The starting design is an 83-residue minibinder that lays three helices and a loop against an N-acylglucosamine-6-phosphate 2-epimerase from a viral metagenome.

Target sequence: MVKVKNFENRLIVSCQDNEHWTIPMALVGGAAGVRLNGAENVAWCRNQYPMSVIIACHKMKQRDGSVSITPTSDTARRLHQAGANYVAFDARGPQDHVQAMLDALHSEGAQAVADVSSVEEGLAAWRCGADIVATTLAPFLCTEDIKALANTGIMVMAEGGIRTPWIARICLNAGAELVCVGSAITRPHVITRWFLDGIGDE

Starting design: SDAEAVEEEYKERKIAVNLKLIKLAIDLLIDKVKKSSSPKKNEFYLQEFLDAVQVSLKRVKNPGNDDGLDDDEKERKRAFLRR

Computed backbone of the complex, before any changes:
């Protein structure tokens, strides 16, 4: 069994797009921590829940319409200063950028989550010193990728497309240390759509 | 065309990963039922299994369909297709 440091259990709840009410509900439900978007939400959560475990990112829309996650070390520093324990950033870029981000975070005592889309990106980020590798940017929930990362000793957080508790357990069995669940817990408008899809006339 | 080839790769990968998830869901159900003698717990496990399989089966049947994807999942699909 892979050791879980700093976390009381294996569930992180992503409250990135929702109003603050989802944060207390996730914590009352017993989540080991929350993933938040933006320094304001981080500061609010730290103030309300001084002992909470916070993974934070800052989502930014790029000129080509894509979304980046925590694009600069200044943004990352602001998240940590607001109260985040971990800062998550897009680790798909050049290895020198990934290294510079990790160096900046570690120099101020922050821990880092590398958001990646592939095993190769995860291995590279881990070699640069990432504390957690998260499958946040992967286009598929691929258990073989989770297994490949975990078999190298990487601390893996499975994130993206985890829609049910059964699937979350499968990710853990594949070797993820943590699962991070968003829409299935914190986006009731998405969940409402899933129910409507399921009860439709077929 | 190159765009059509990437879209077909996306669909093939989505089918493959979801078929694997169905297999793993079956394996998990078998494991849970072997460890439990409680009919009530086994009913709960079966319902959880069926929910997981239903999600994955829809993705196998229509791998190009965006129904049920949240905004983050749609962005990840677009990022894949831009390759």
């Amino acid at each position: 069994m892979v050791k879980v440091k700093n976390f009381e259990n294996r569930l992180i709840v992503s409250c990135q797009d929702n109003e603050h009410w989802t944060i207390p509900m996730a914590l009352v439900g017993g989540a080991a921590g929350v993933r938040l978007n933006g320094a304001e939400n981080v500061a609010w959560c730290r103030n309300q829940y001084p002992m909470s475990v916070i993974i934070a990112c800052h989502k930014m829309k790029q000129r080509d319409g894509s979304v980046s996650i925590t694009p600069t070390s200044d943004t990352a520093r602001r998240l940590h200063q607001a109260g985040a324990n971990y800062v998550a950033f897009d680790a798909r870029g050049p290895q020198d950028h990934v290294q510079a981000m990790l160096d900046a975070l570690h120099s101020e005592g922050a821990q880092a989550v590398a958001d990646v889309s592939s095993v190769e990106e995860g291995l590279a980020a881990w070699r640069c010193g990432a504390d957690i590798v998260a499958t946040t940017l992967a286009p598929f929930l691929c258990t073989e990728d989770i297994k490949a990362l975990a078999n190298t000793g990487i601390m893996v957080m499975a994130e993206g497309g985890i829609r049910t508790p059964w699937i979350a357990r499968i990710c853990l069995n594949a070797g993820a240390e943590l699962v991070c669940v968003g829409s299935a817990i914190t986006r009731p408008h998405v969940i409402t759509r899933w129910f409507l899809d399921g009860i439709g006339d077929e | 065309s190159d765009a059509e080839a990437v879209e077909e790769e996306y669909k093939e990968r989505k089918i493959a990963v979801n078929l694997k998830l169905i297999k793993l869901a079956i394996d998990l159900l078998i494991d849970k039922v072997k460890k439990s003698s409680s009919p009530k717990k086994n009913e709960f496990y079966l319902q959880e299994f069926l929910d997981a399989v239903q999600v994955s089966l829809k993705r196998v049947k229509n791998p190009g369909n965006d129904d049920g994807l949240d905004d983050d999942e749609k962005e990840r699909k677009r990022a894949f297709l831009r390759r």

Binder helices 1 and 2 flank the target's W166, and helix 1 continues past target residues F140 to E144. Helix 3 also reaches the target's F140. Around the loop before that helix, the binder's D70 and D72 pair with the target's R187, and D72 also with its K59. All structures and binding outcomes here come from computational prediction, with nothing measured in an assay. Each mutant carries one binder substitution and is compared with the template, the best design up to that point.

V17L is predicted to impair binding. Leucine rests against the target's F140 and C142 from helix 1, as valine does, but the binder's D70 loses its salt bridge to target R187. The longer side chain may shift the binder enough to disturb that distant pair.

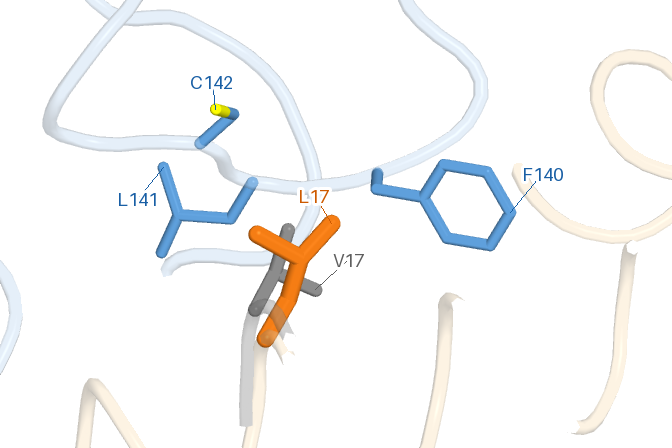
V17L beside target F140, L141 and C142, with the old side chain in gray, the new one in orange and target residues in blue. Only one of the repeated predictions is pictured each time, with dashes for its possible hydrogen bonds; the text goes by what most predictions agree on, which may be fewer bonds.

D70I is a far poorer predicted binder. In the template, this loop aspartate hydrogen-bonds to the target's S183, lies against V190 and pairs with R187. Isoleucine can make neither polar interaction, which probably explains why the mutant cannot be placed reliably on the target.

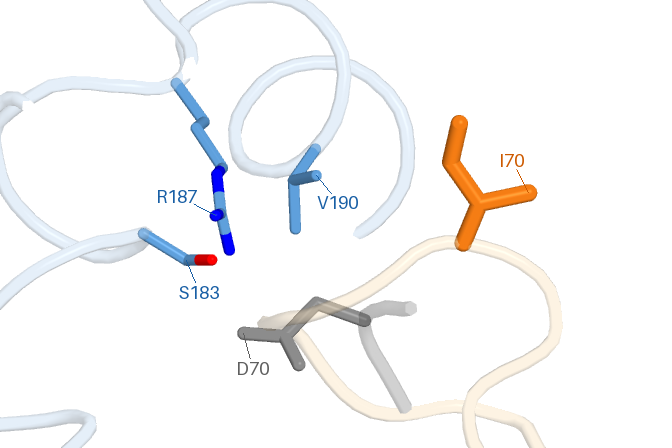
D70I laid onto the template's pose, with target S183, R187 and V190.

Y45R is predicted to be harmful. Both residues touch the target's W166 from helix 2, but a flexible, charged arginine is likely a less suitable neighbor for the indole than an aromatic ring.

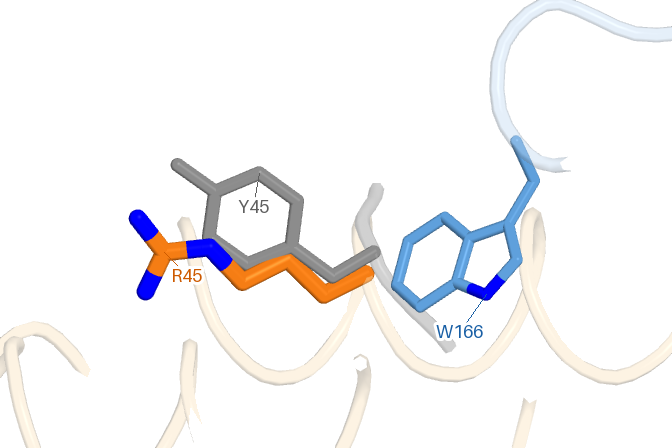
Y45R next to target W166.

V17G is predicted to impair binding severely, and its position on the target becomes uncertain. Glycine removes the side chain that covers the target's F140 and C142, and may also loosen helix 1.

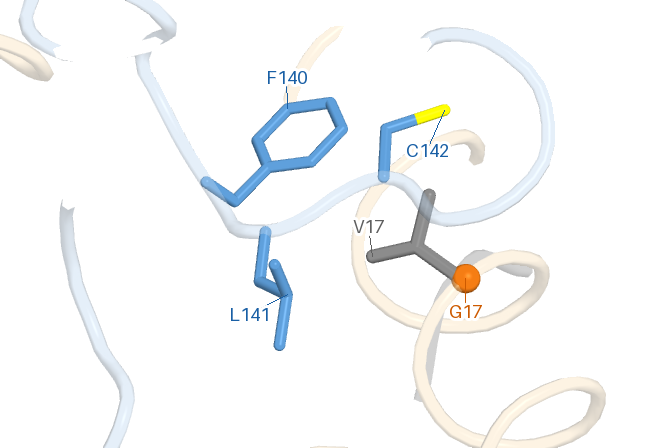
V17G with target F140, L141 and C142.

A52I is also a much poorer predicted binder. The alanine in helix 2 sits against the target's W166 and I167, and the mutant has no dependable binding pose. There is probably too little room here for a larger, branched side chain.

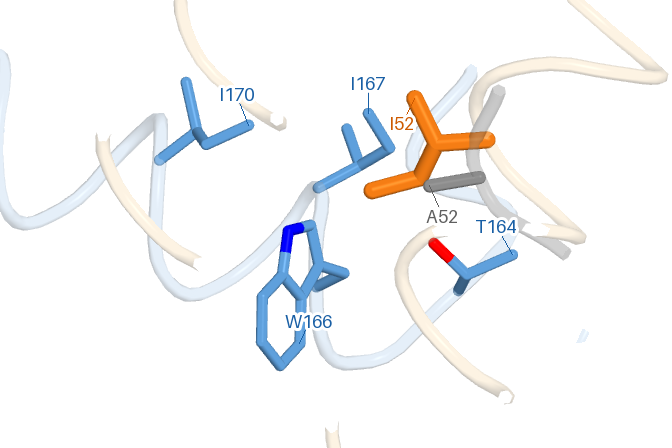
A52I superimposed on the template's pose, among target T164, W166, I167 and I170.

E75A is predicted to be harmless, with no gain either. The glutamate in helix 3 only grazes the target's G65, S66 and V67, and alanine makes no lasting contact. The binder's D70 also stops packing against target S183, at no apparent cost.

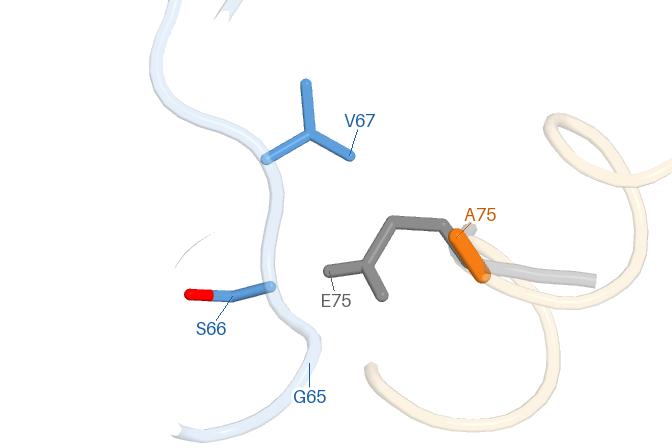
E75A opposite target G65, S66 and V67.

F49L is predicted to weaken binding. Phenylalanine in helix 2 lies against the target's W166, which leucine hardly reaches, and the binder's L29 and K32 lose touch with that tryptophan too. The ring seems to support the packing of both helices around it.

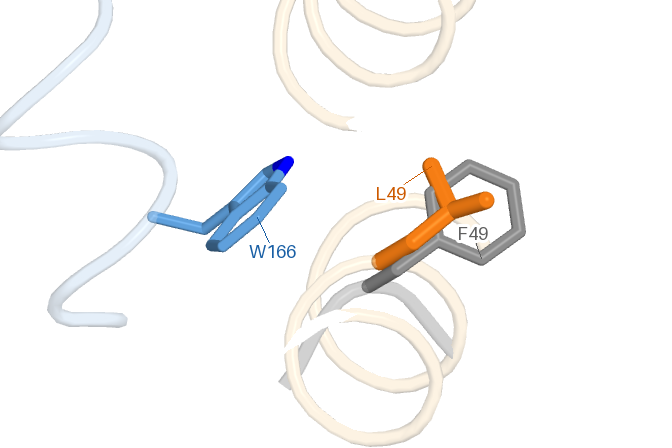
F49L beside target W166.

L24D is predicted to improve binding. Leucine in helix 1 packs against the target's T143 and I170, whereas aspartate hydrogen-bonds to T143 and still touches I170. Giving the threonine a polar partner plausibly accounts for the gain, even as the binder's K20 goes from a salt bridge with target E144 to simple packing. This mutant becomes the template.

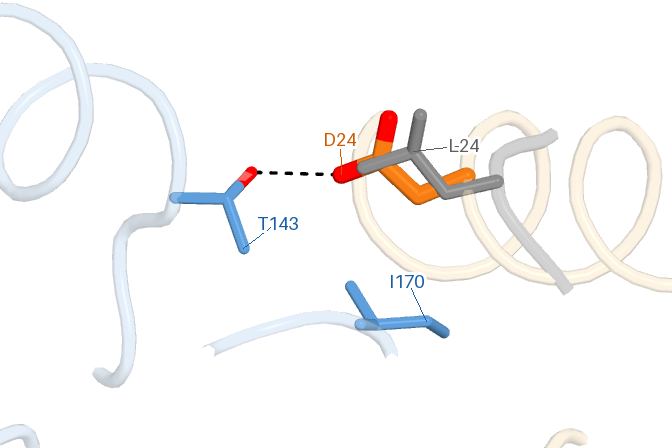
L24D with target T143 and I170.

K20L is a poorer predicted binder than the new template. Leucine touches the target's E144 from helix 1, just as lysine does. Even without a steady salt bridge, a positive charge probably suits this acidic neighbor better than a hydrocarbon.

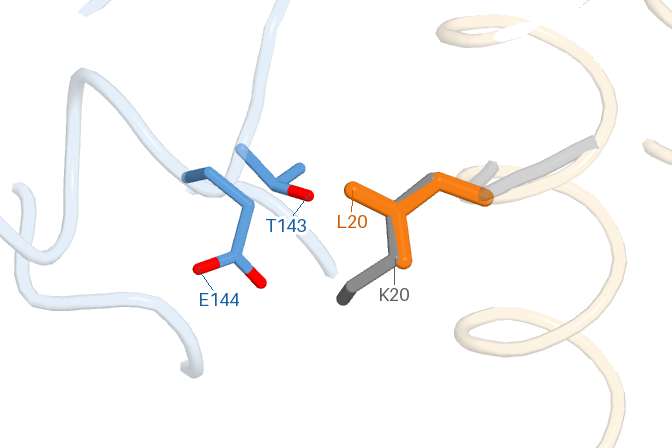
K20L near target T143 and E144.

E75P is predicted to be very harmful. Glutamate in this template rests on the target's S66 and V67, while proline reaches only V67. Elsewhere, the binder's G68 loses its backbone hydrogen bond to target W194, binder L21 moves from target L141 to I167 and I170, and binder V55 meets I167. Since alanine is tolerated here, the likely cause is proline distorting helix 3 and shifting the interface.

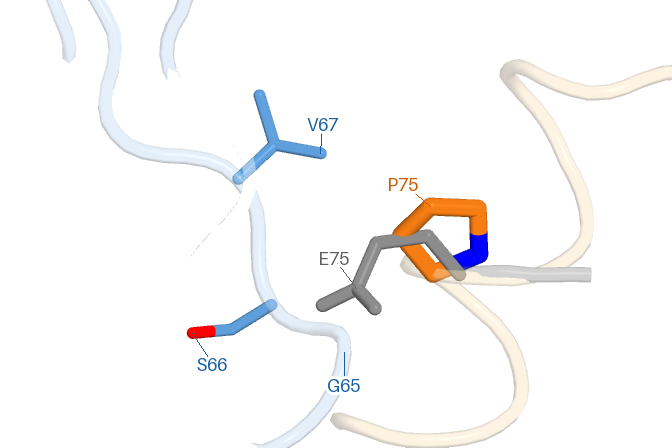
E75P facing target G65, S66 and V67.

G68F is a better predicted binder. The loop glycine makes backbone hydrogen bonds to the target's R163 and W194; phenylalanine keeps the bond to R163 and adds packing against D197. The binder's K20 regains its salt bridge to target E144, binder V55 meets target I167, and binder R59 hydrogen-bonds to the backbone of target G161. The benefit may come from the added surface or from a less flexible loop that seats the binder better. The template is now L24D/G68F.

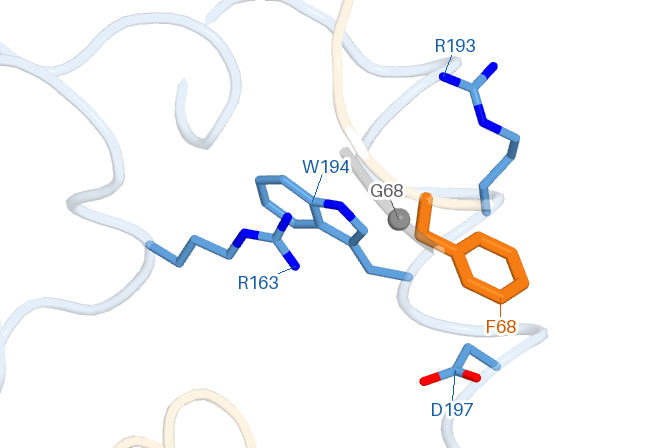
G68F among target R163, R193, W194 and D197.

E75D leaves predicted binding about the same. Glutamate here touches the target's V67 and hydrogen-bonds to its backbone, while aspartate keeps the packing and swaps the hydrogen bond for a salt bridge to target K61. The binder's R82 gains a bond to the backbone of target D64, but binder R78 comes near the like-charged K61. These changes may cancel, and the template keeps glutamate.

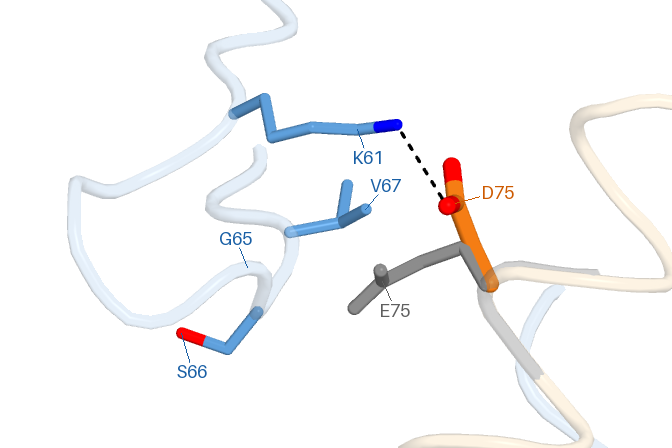
E75D with target K61, G65, S66 and V67.

V17Q is predicted to impair binding sharply. Glutamine still meets the target's F140 and C142, but brings a polar amide to a nonpolar patch. The binder's R59 loses its bond to target G161, and binder K32 approaches the like-charged target R169. Taken with the leucine and glycine mutants, this suggests a site that is selective for both size and hydrophobicity.

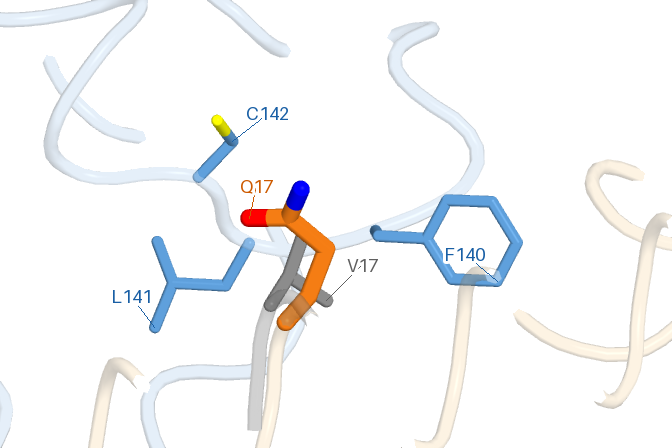
V17Q against target F140, L141 and C142.

S56V is predicted to be helpful. Serine in helix 2 has no persistent contact with the target, and valine just brushes its I167. A little more nonpolar surface beside that isoleucine may help, though so light a contact does not fully explain the gain. The substitution is carried forward, making the template L24D/S56V/G68F.

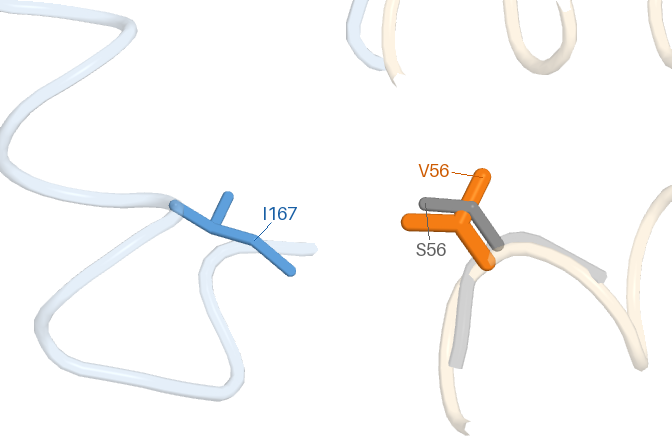
S56V near target I167.

Y10F is a poorer predicted binder. Either ring packs against the target's F140 from helix 1, so the contacts do not reveal why the tyrosine hydroxyl matters.

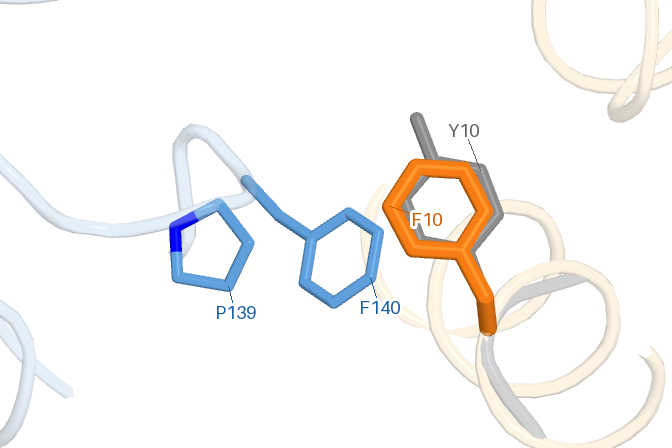
Y10F beside target P139 and F140.

E48M is predicted to impair binding. Glutamate in helix 2 touches the target's W166, and methionine reaches both W166 and P165. The extra contact does not translate into a benefit, perhaps because this spot is exposed enough to prefer a charged residue.

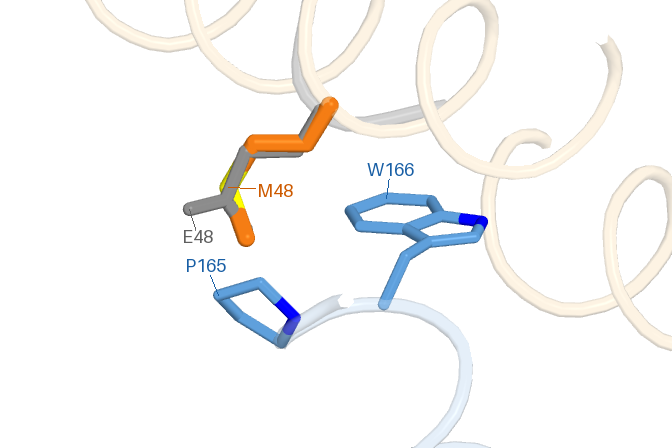
E48M with target P165 and W166.

With L28R, predicted binding is much poorer. Both side chains lie against the target's W166 and R169 from helix 1, but the binder's K32 loses its contact with W166. Arginine puts a positive charge beside R169 and removes hydrophobic cover from the tryptophan, and either could be costly.

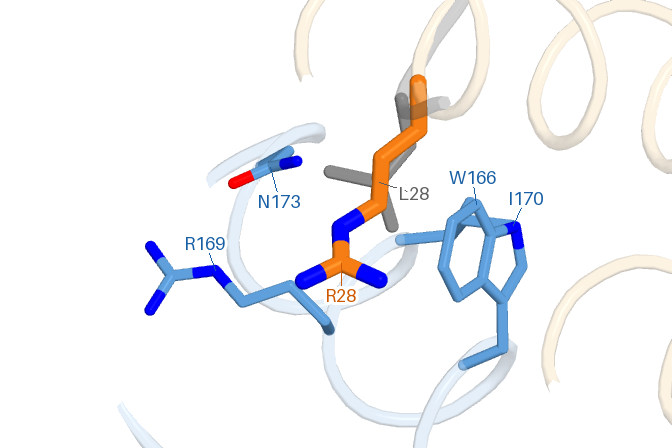
L28R among target W166, R169, I170 and N173.

K20R is predicted to be neutral. Lysine in this template packs against the target's E144, and arginine adds a salt bridge to it without a net gain. Given the loss with leucine, the positive charge appears to matter more than which residue supplies it. The template keeps lysine.

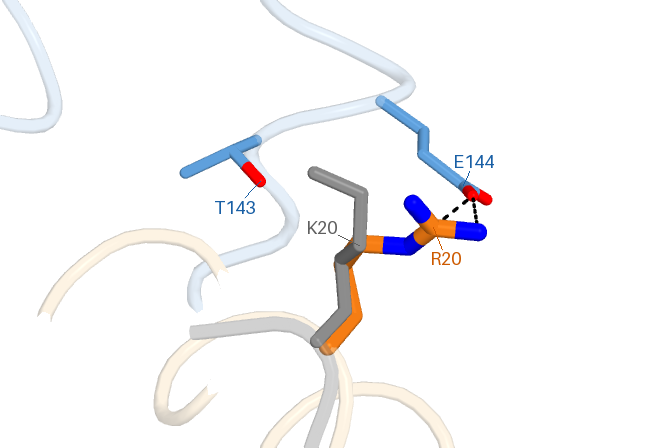
K20R next to target T143 and E144.

The best design overall is L24D/S56V/G68F, a far better predicted binder than the starting design, with a confidently modelled interface.

Final design: SDAEAVEEEYKERKIAVNLKLIKDAIDLLIDKVKKSSSPKKNEFYLQEFLDAVQVVLKRVKNPGNDDFLDDDEKERKRAFLRR

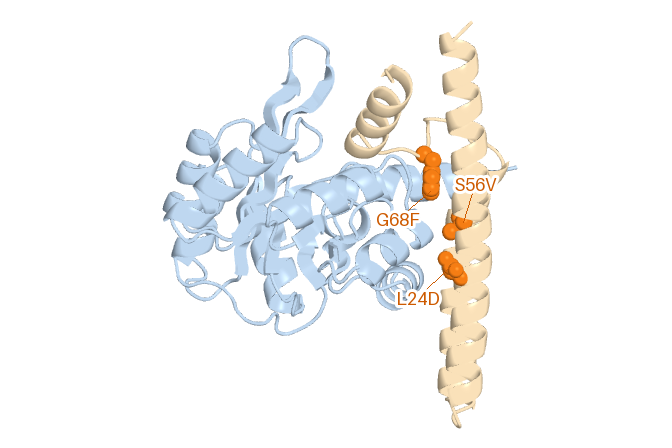
The final complex, with the target in pale blue, the binder in pale orange and the side chains that differ from the start as orange spheres.

The predictions favor a binder that fits closely around the target's W166 and F140. Around W166, they prefer aromatic Y45 and F49, hydrophobic L28 and a small A52 on the binder, with glutamate over methionine at 48. Against F140, they prefer tyrosine at binder position 10 and compact, nonpolar valine at 17. Valine at binder position 56, near the target's I167, also helps.

The target's polar groups do best with matching partners on the binder: aspartate at 24 for T143, lysine or arginine at 20 for E144, and aspartate at 70 by S183 and R187. In the final model, binder D70 keeps the hydrogen bond to S183 while binder D72 supplies the salt bridge to R187. Phenylalanine is favored over glycine at loop position 68, although in that model its contacts are backbone hydrogen bonds to the target's R163 and W194, without the D197 packing. Binder position 75 accepts glutamate, aspartate or alanine.

The predictions argue most strongly against glycine or glutamine at binder position 17, arginine at 28, added bulk at 52, a hydrophobic replacement for D70, and proline at 75 in helix 3.